Sequence changes in an antibody Fv directed at PulL

The target is the pullulanase secretion protein PulL of the Klebsiella/Raoultella group.

Target sequence: MNKINASPQAMLIVRLAAAQAPLHWQLFAPGEPHHEASGRWPTDDASPFPALAEQYPAWVLIPASDCAFHSLTLPAGLRKPPLQVAPFLLEEQLADDVEATHFALLHRQQAQCEIVAVQRQKMRDWLARCESLSLQPLALTPDVLALPWQPPAWSAVAGGRAVADPPPAVGRHGGGKTSG

Starting Fv, numbered sequentially along each chain: VH: EVQLQQSGPELVQPGASVKISCKTSGYTFTDHHMHWVKQSHGKSLEWIGGIHPNSGSTSYKQSFKDKATLTVDKSSSTAYMELNSLTSEDSAVYYCATITPKYWGQGTLVTVSA VL: DILLTQSPAILSVSPGERVSFSCRASQSVNFLFHWFQQRINGSPRLLIEYIDFRASGIPSRFSGSGSGTDFTLTINSVESEDIADYYCQQYHGRKLTFGSGTKLEIK

Modelled complex:
Amino acid sequence: MNKINASPQAMLIVRLAAAQAPLHWQLFAPGEPHHEASGRWPTDDASPFPALAEQYPAWVLIPASDCAFHSLTLPAGLRKPPLQVAPFLLEEQLADDVEATHFALLHRQQAQCEIVAVQRQKMRDWLARCESLSLQPLALTPDVLALPWQPPAWSAVAGGRAVADPPPAVGRHGGGKTSG
Amino acid sequence: EVQLQQSGPELVQPGASVKISCKTSGYTFTDHHMHWVKQSHGKSLEWIGGIHPNSGSTSYKQSFKDKATLTVDKSSSTAYMELNSLTSEDSAVYYCATITPKYWGQGTLVTVSA
Amino acid sequence: DILLTQSPAILSVSPGERVSFSCRASQSVNFLFHWFQQRINGSPRLLIEYIDFRASGIPSRFSGSGSGTDFTLTINSVESEDIADYYCQQYHGRKLTFGSGTKLEIK
Repeated sequence: MNKINASPQAMLIVRLAAAQAPLHWQLFAPGEPHHEASGRWPTDDASPFPALAEQYPAWVLIPASDCAFHSLTLPAGLRKPPLQVAPFLLEEQLADDVEATHFALLHRQQAQCEIVAVQRQKMRDWLARCESLSLQPLALTPDVLALPWQPPAWSAVAGGRAVADPPPAVGRHGGGKTSG
Repeated sequence: EVQLQQSGPELVQPGASVKISCKTSGYTFTDHHMHWVKQSHGKSLEWIGGIHPNSGSTSYKQSFKDKATLTVDKSSSTAYMELNSLTSEDSAVYYCATITPKYWGQGTLVTVSA
Repeated sequence: DILLTQSPAILSVSPGERVSFSCRASQSVNFLFHWFQQRINGSPRLLIEYIDFRASGIPSRFSGSGSGTDFTLTINSVESEDIADYYCQQYHGRKLTFGSGTKLEIK
């Protein structure tokens, strides 16, 4: 009956909003598709969020409006990983300098790649916000890509590095917290 | 400007207790953990524990669980660490630190005399 | 608990050389991984936060990299002011862990 591995029994799902808007949070317990505690932060009322943020790891949803999504086809015969070449291939399409951009691989099918690009400064700001809120981020994922959380169906959002979701809840996987 | 000002050096006898203060300014005290770090002369940094001022929630390295007690006073934006049952092995510089931690106090030298 | 192992304990290099500091974690760590510099008689100073982001005011010769269990701090061209001890640090499970430290000496 006990699951193997150190999978969390529960986690927070935290949707970050624009800097002036409250975030939305939901505590999600394994085995229950809906959780009984949720809310906004900050709030005028008493809130369990500060204590929950310290107790549970968090899956953090970032605003998709801050993300650029790209499809690209890798050159034939290329032997380098997609993320090593994507900055060069996408350079003319980016709003910012390549060096100021964080890239993550969302999906790859043969030579077709789906890439998300985000300003590095925004990544830093989100991580700093997590730390000030005492959150322990497992992954940062664009909010439009998130599906309703249900183990093990969560994997449909997976595929990238620091911006991608954590692996499916069934077991341990790489990804998620690796950064470049 | 964020500042962490620690209380001055302490010279104490074995078996005694000492309470070190860390007065803060320039940021919202209740928004960030306060951490305490030990550094014996010529040795590496060793985390003692942390406290979140808003909730009072504490976390300790196991070896310090019976040695150190962390508290805060929200009204004065001051964090405290009390060390009990002092021995010569507790002689060290002790730091408070916050926000990552990016900001560190100047350190408090505790000397446990023979 | 996560153990951070830094190697070597001492690095001795000439001015202008490139140097790399190694930190290995006993298990995978998340994004909350940082590097600190401590000069003699000084408090620790944050150099690199969140693996590879330079802290405000840190010279561009410092950079960080790594993932999973293996992390590296690099100084592209060492200057005499870089004589110090260097520590890695991580936050996991509401606990902090510092590495054992690497002393940089300059000939």

All structures and changes in binding described here are computed predictions, not measurements.

Step 1. VL S28A/E49I/Y91L may render the Fv far less potent in predicted binding than the starting design, which remains the incumbent. VL E49 forms a salt bridge with target R124, VL Y91 rests on target Q136, and VL S28 has no steady contact. The variant cannot be placed reliably, plausibly because isoleucine removes the charge pair and leucine offers less packing surface.

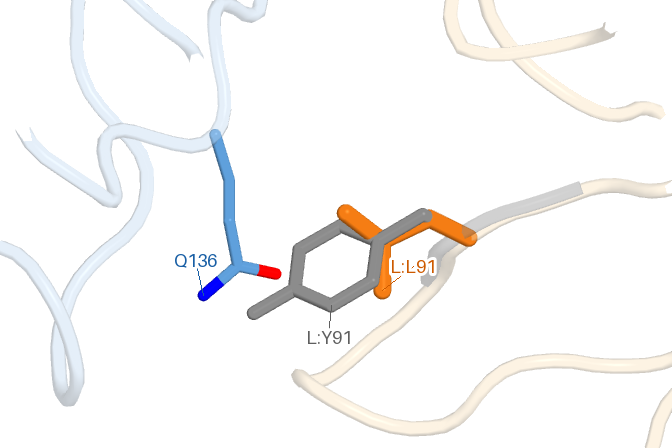
VL Y91L near target Q136, overlaid on the earlier pose, with the old side chain gray, the new one orange and the target blue. In every panel, a dashed line is a polar contact in that particular model; a bond that most other predictions lack is treated as absent in the text.

Step 2. Once VH H33F and VL F53I are made, the predicted interaction is severely undermined, and both are dropped. In the incumbent, VH H33 lies against target S134, while VL F53 covers R120, M123 and R124 of a target helix. No dependable binding mode emerges. Branched isoleucine may fit this helix less well than a flat ring, although the VH change could also be responsible.

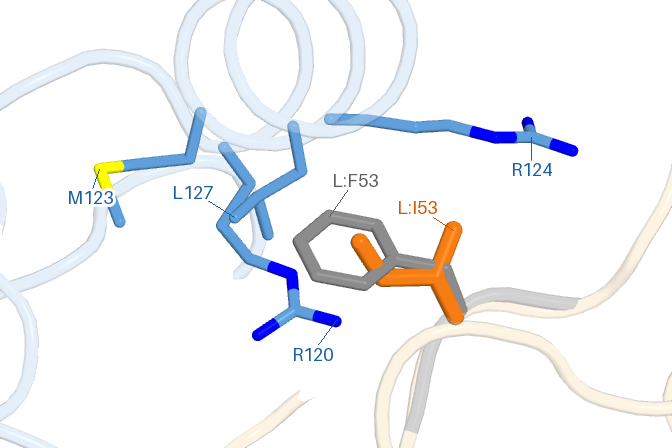
VL F53I on the earlier pose, with target R120, M123, R124 and L127.

Step 3. Following VH S55N and VL F31E/D52S, the Fv is expected to bind far less tightly, so the incumbent stays. VH S55 only grazes target E54, but VL F31 sits against a largely nonpolar target patch including L127, P137, A139 and L140, and VL D52 pairs with target R120. The new geometry is uncertain, but putting a charge on that patch and removing a salt bridge are both likely costs.

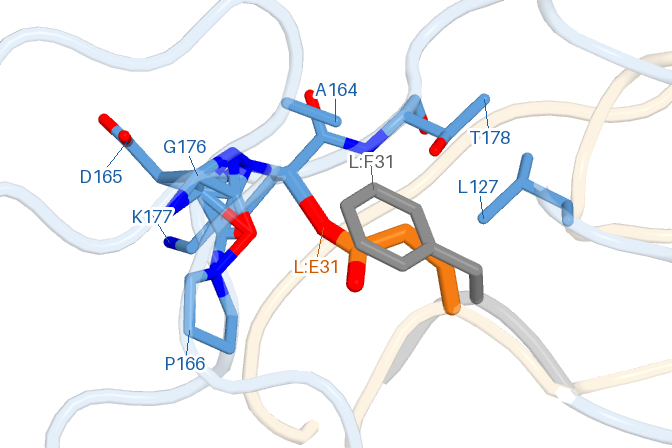
VL F31E with target residues including L127, D165 and K177.

Step 4. VL Y50W/D52E/R54N is a large predicted loss for binding and is discarded. VL Y50 lies on target L127 and A128 and hydrogen-bonds to target E131, while the backbones of VL D52 and R54 bond to target R120 and R124, respectively. The variant has no settled orientation. Tryptophan lacks the hydroxyl and glutamate extends the charge outward, so even these conservative changes may spoil the fit.

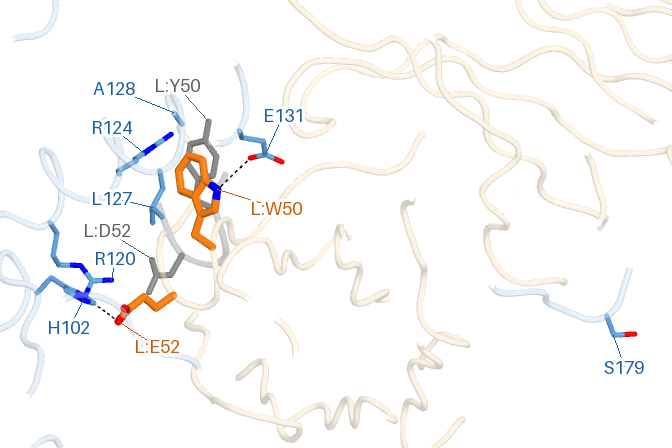
VL Y50W/D52E with target residues including R120, R124, L127 and E131.

Step 5. VL Y50R/A55S/S56V may leave the Fv much weaker in modelled binding, and the incumbent is retained. Of these positions only VL Y50 steadily touches the target, making it the likeliest cause. Arginine could in principle pair with target E131, but it sacrifices the ring and brings positive charge near target R124. Its own contacts cannot be assigned.

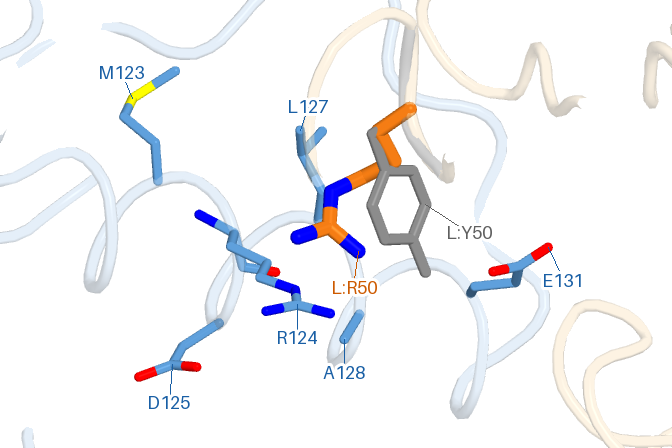
VL Y50R on the earlier pose, near target R124, L127, A128 and E131.

Step 6. Once VL S28T/F53Y/A55P is made, the computed interaction is greatly weakened, and the set is rejected. VL S28 and A55 have no stable target partners, and tyrosine retains the ring that VL F53 lays on target R120, M123 and R124. Proline may distort CDR-L2, but without a trustworthy complex the effects cannot be separated.

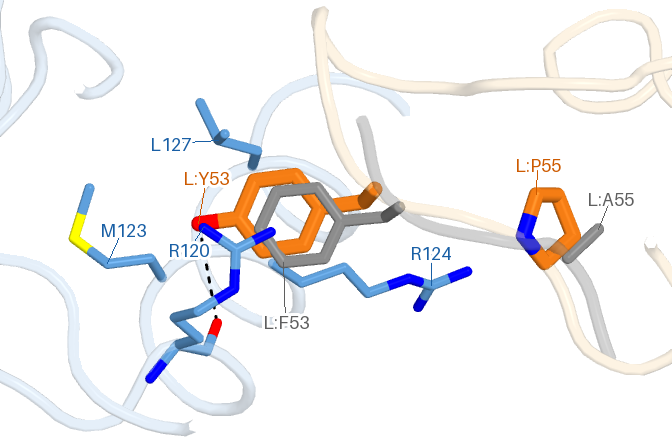
VL F53Y/A55P with target R120, M123, R124 and L127.

Step 7. Following VH H52R and VL G93N, the Fv is predicted to bind about as tightly as the incumbent, which is kept. VH H52 only brushes target E54 and S134, whereas arginine forms a salt bridge with the former and a hydrogen bond with the latter. VL N93 preserves the backbone bond to target Q136, and the Fv shifts. The contacts do not explain why the added bonds bring no net benefit.

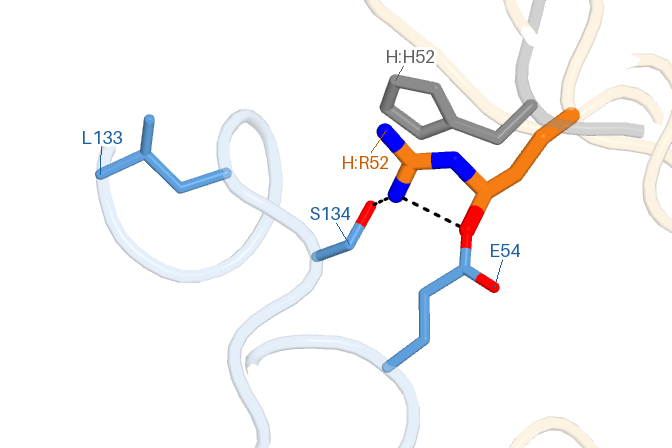
VH H52R with target E54, L133 and S134.

Step 8. VL S28R/F31W/Y50S is a major loss for predicted binding and is not retained. VL S28 has no steady contact to lose, but serine is probably too short to replace VL Y50 against target L127, A128 and E131. Tryptophan may also crowd the patch around target P137 that accommodates VL F31, though the variant's placement is unresolved.

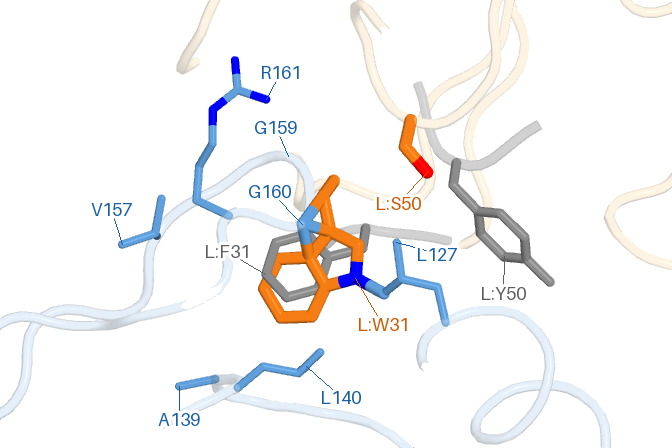
VL F31W/Y50S with target residues including L127, A139 and L140.

Step 9. VH H52Y with VL S28T/F53M may make the Fv a far poorer binder by prediction, leaving the incumbent in place. VH H52 is marginal to the interface and VL S28 has no lasting contact, whereas VL F53 spans target R120, M123 and R124. No convincing complex results, perhaps because flexible methionine cannot reproduce the ring's flat surface.

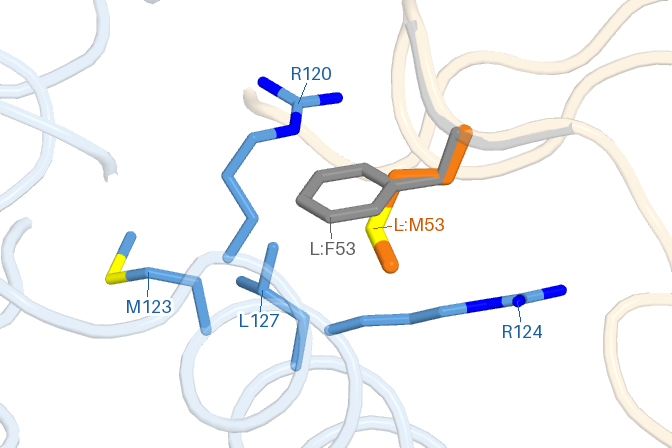
VL F53M on the earlier pose, with target R120, M123, R124 and L127.

Step 10. Once VH S57N and VL H34F are made, the modelled interaction is sharply undermined, and neither is kept. VH S57 hydrogen-bonds to target E54, and VL H34 lies just within reach of target E131. The new contacts are uncertain, but phenylalanine would offer that carboxylate no polar partner, and asparagine may not reproduce the serine's bond.

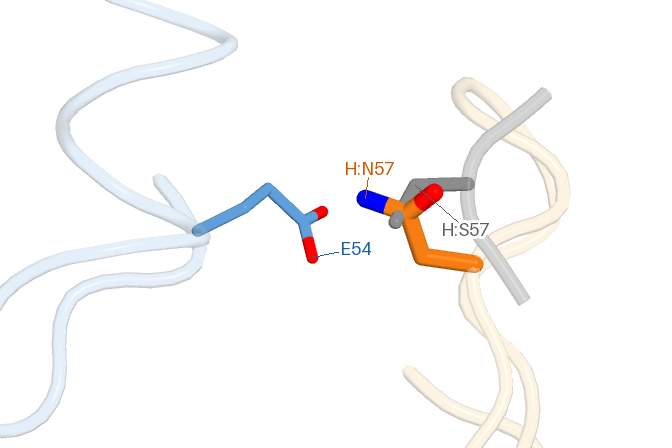
VH S57N with target E54.

Step 11. Following VH S57Y and VL Y50I/S56Y, the Fv is expected to bind much less tightly, and the incumbent stands. Isoleucine cannot make the hydrogen bond from VL Y50 to target E131. Bulky rings also replace VH S57, a partner of target E54, and VL S56, which has no steady partner. Either lost bonding or crowding could explain the lack of a defined binding mode.

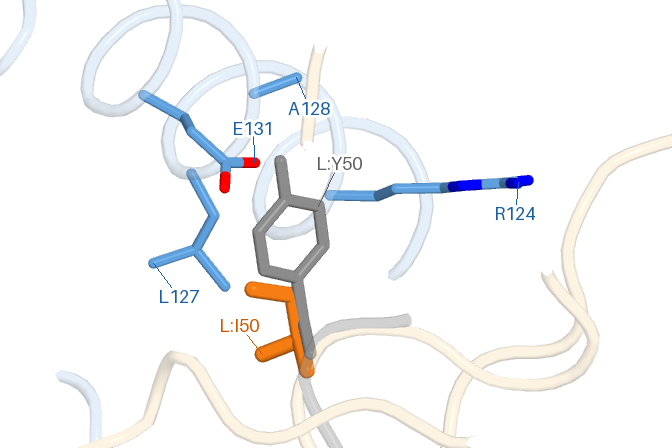
VL Y50I on the earlier pose, with target R124, L127, A128 and E131.

Step 12. VL V29Y/F31Y/E49Y is a large computed loss for binding and is set aside. It removes the salt bridge from VL E49 to target R124 and adds a hydroxyl to the ring facing target L127 and P137. VL V29 has no steady target contact, but tyrosine there may disturb the shape of CDR-L1. No reliable structure distinguishes these possibilities.

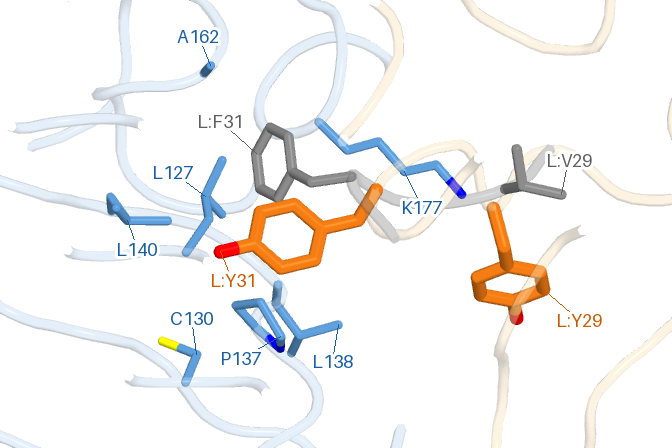
VL V29Y/F31Y on the earlier pose, near target L127, C130, P137 and L140.

Step 13. VH T100Y with VL Y50D/G93D may render the Fv far less potent in predicted binding, so the incumbent continues. VH T100 and VL Y50 both hydrogen-bond to target E131, and the VL G93 backbone bonds to target Q136. The variant's position is indeterminate, but aspartate at VL 50 would give up aromatic packing and probably repel target E131.

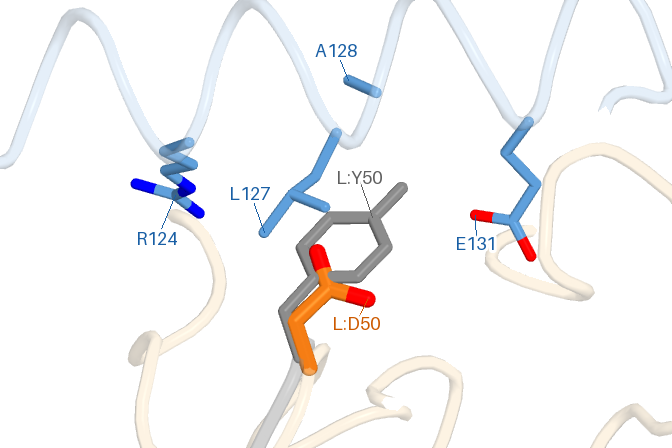
VL Y50D on the earlier pose, with target R124, L127, A128 and E131.

Step 14. Once VH T100R and VL F53Y are made, the predicted interaction is weakened, and the pair is not adopted. VH R100 merely leans on target E131, where threonine makes a hydrogen bond. VL Y53 keeps its helix contacts and adds a hydrogen bond to target H102. As the Fv shifts, CDR-L1 gains contacts with target P137 and E131, but VH S57 loses its bond to target E54. The lost VH bonds may outweigh the gains.

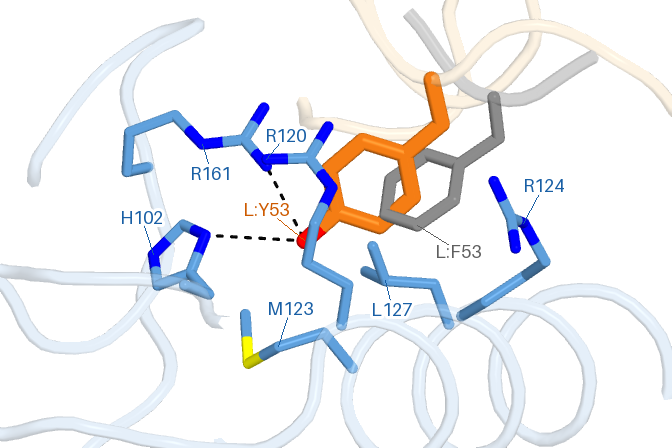
VL F53Y with target residues including H102, R120, M123 and R124.

Step 15. Following VH D31G and VL H34L, the Fv is predicted to bind far less tightly, and both are discarded. VH D31 only skims target S132, as VL H34 does target E131, and the variant has no well-defined pose, so contacts hardly explain so large an effect. Taken with step 10, it suggests that nonpolar residues are unsuited to VL 34.

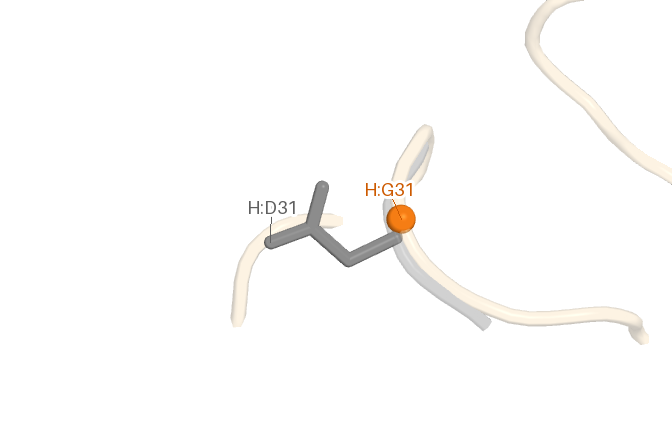
VH D31G on the earlier pose, with no target residue near enough to draw.

Step 16. VL F31Y/L32F is a large predicted gain for binding and gives the new incumbent. VL L32 touches only target P137, whereas phenylalanine also reaches target C130 and E131, plausibly filling space between helix and loop. VL Y31 stays on target L127 and P137, exchanging target A139, L140 and K177 for G176. The Fv shifts: VL H34 now hydrogen-bonds to target E131, VL Y91 lies against that residue, and VL E49 packs against target R124. VH S57 and T100 lose their hydrogen bonds. Closer VL packing probably more than compensates, although neither change is tested alone.

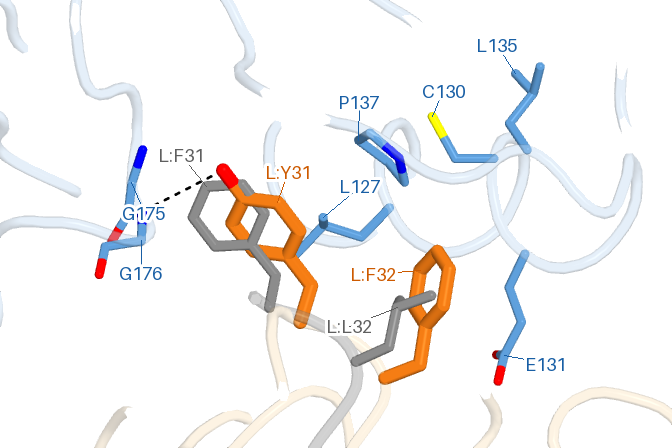
VL F31Y/L32F with target residues including L127, C130, E131 and P137.

Step 17. VL N30L/F53Y/R94N may render the Fv more potent in predicted binding than the incumbent, and is carried forward. VL L30 trades a hydrogen bond to the target P137 backbone for nonpolar contact with target L138. VL Y53 leaves target M123 but stays on target R120 and R124, and bonds to the R120 backbone. VL N94 replaces a salt bridge to target E54 with hydrogen bonds to target E54 and S134. The credit cannot be divided, and VL F53Y also appears in the losses of steps 6 and 14.

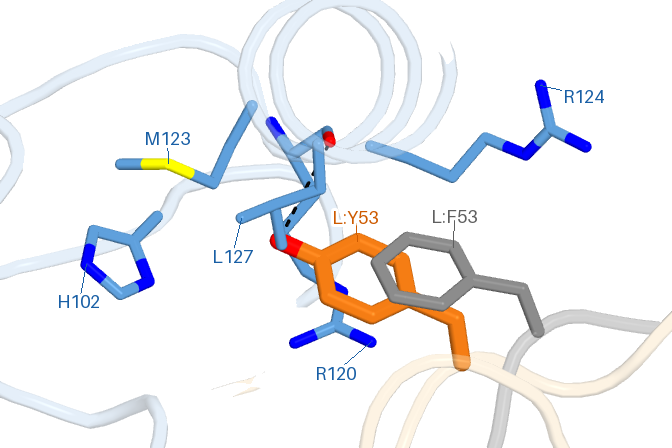
VL F53Y with target H102, R120, M123, R124 and L127.

The best design overall carries VL N30L/F31Y/L32F/F53Y/R94N, has a confidently modelled interface, and is predicted to bind far better than the start: VH: EVQLQQSGPELVQPGASVKISCKTSGYTFTDHHMHWVKQSHGKSLEWIGGIHPNSGSTSYKQSFKDKATLTVDKSSSTAYMELNSLTSEDSAVYYCATITPKYWGQGTLVTVSA VL: DILLTQSPAILSVSPGERVSFSCRASQSVLYFFHWFQQRINGSPRLLIEYIDYRASGIPSRFSGSGSGTDFTLTINSVESEDIADYYCQQYHGNKLTFGSGTKLEIK

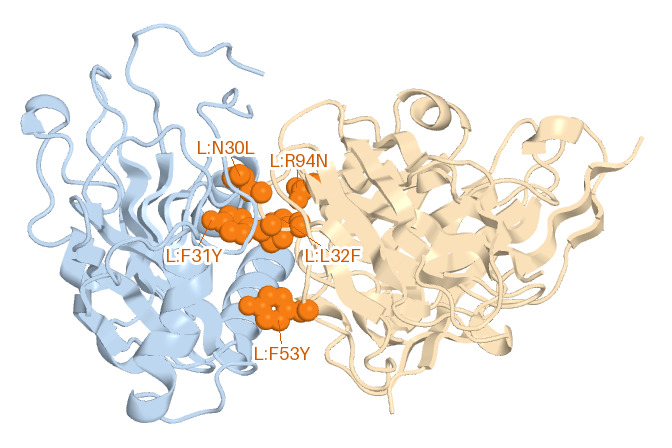
The final complex, with the target pale blue, the Fv pale orange and the changed side chains as orange spheres.

The predictions favor an interface carried by VL, set against the target helix from R120 to E131 and the segment that follows it. On the nonpolar surface formed by target L127, C130, P137, L138 and L140, they favor leucine at VL 30 and aromatic rings at VL 31 and 32. Along the helix, they favor acidic VL E49 and D52 opposite target R124 and R120, with an aromatic residue at VL 53 lying across both arginines. Target E131 is served by hydrogen bonds from VL H34 and Y50 and packing from VL Y91, while neutral, polar VL N94 suits target E54 and S134.

The predictions disfavor replacing VL Y50, removing either acid, putting a negative charge at VL 31, making VL 34 nonpolar or losing the ring at VL 53. Added polar bonds do not by themselves ensure better predicted binding. Because every step combines changes, each of these single-position preferences remains an inference.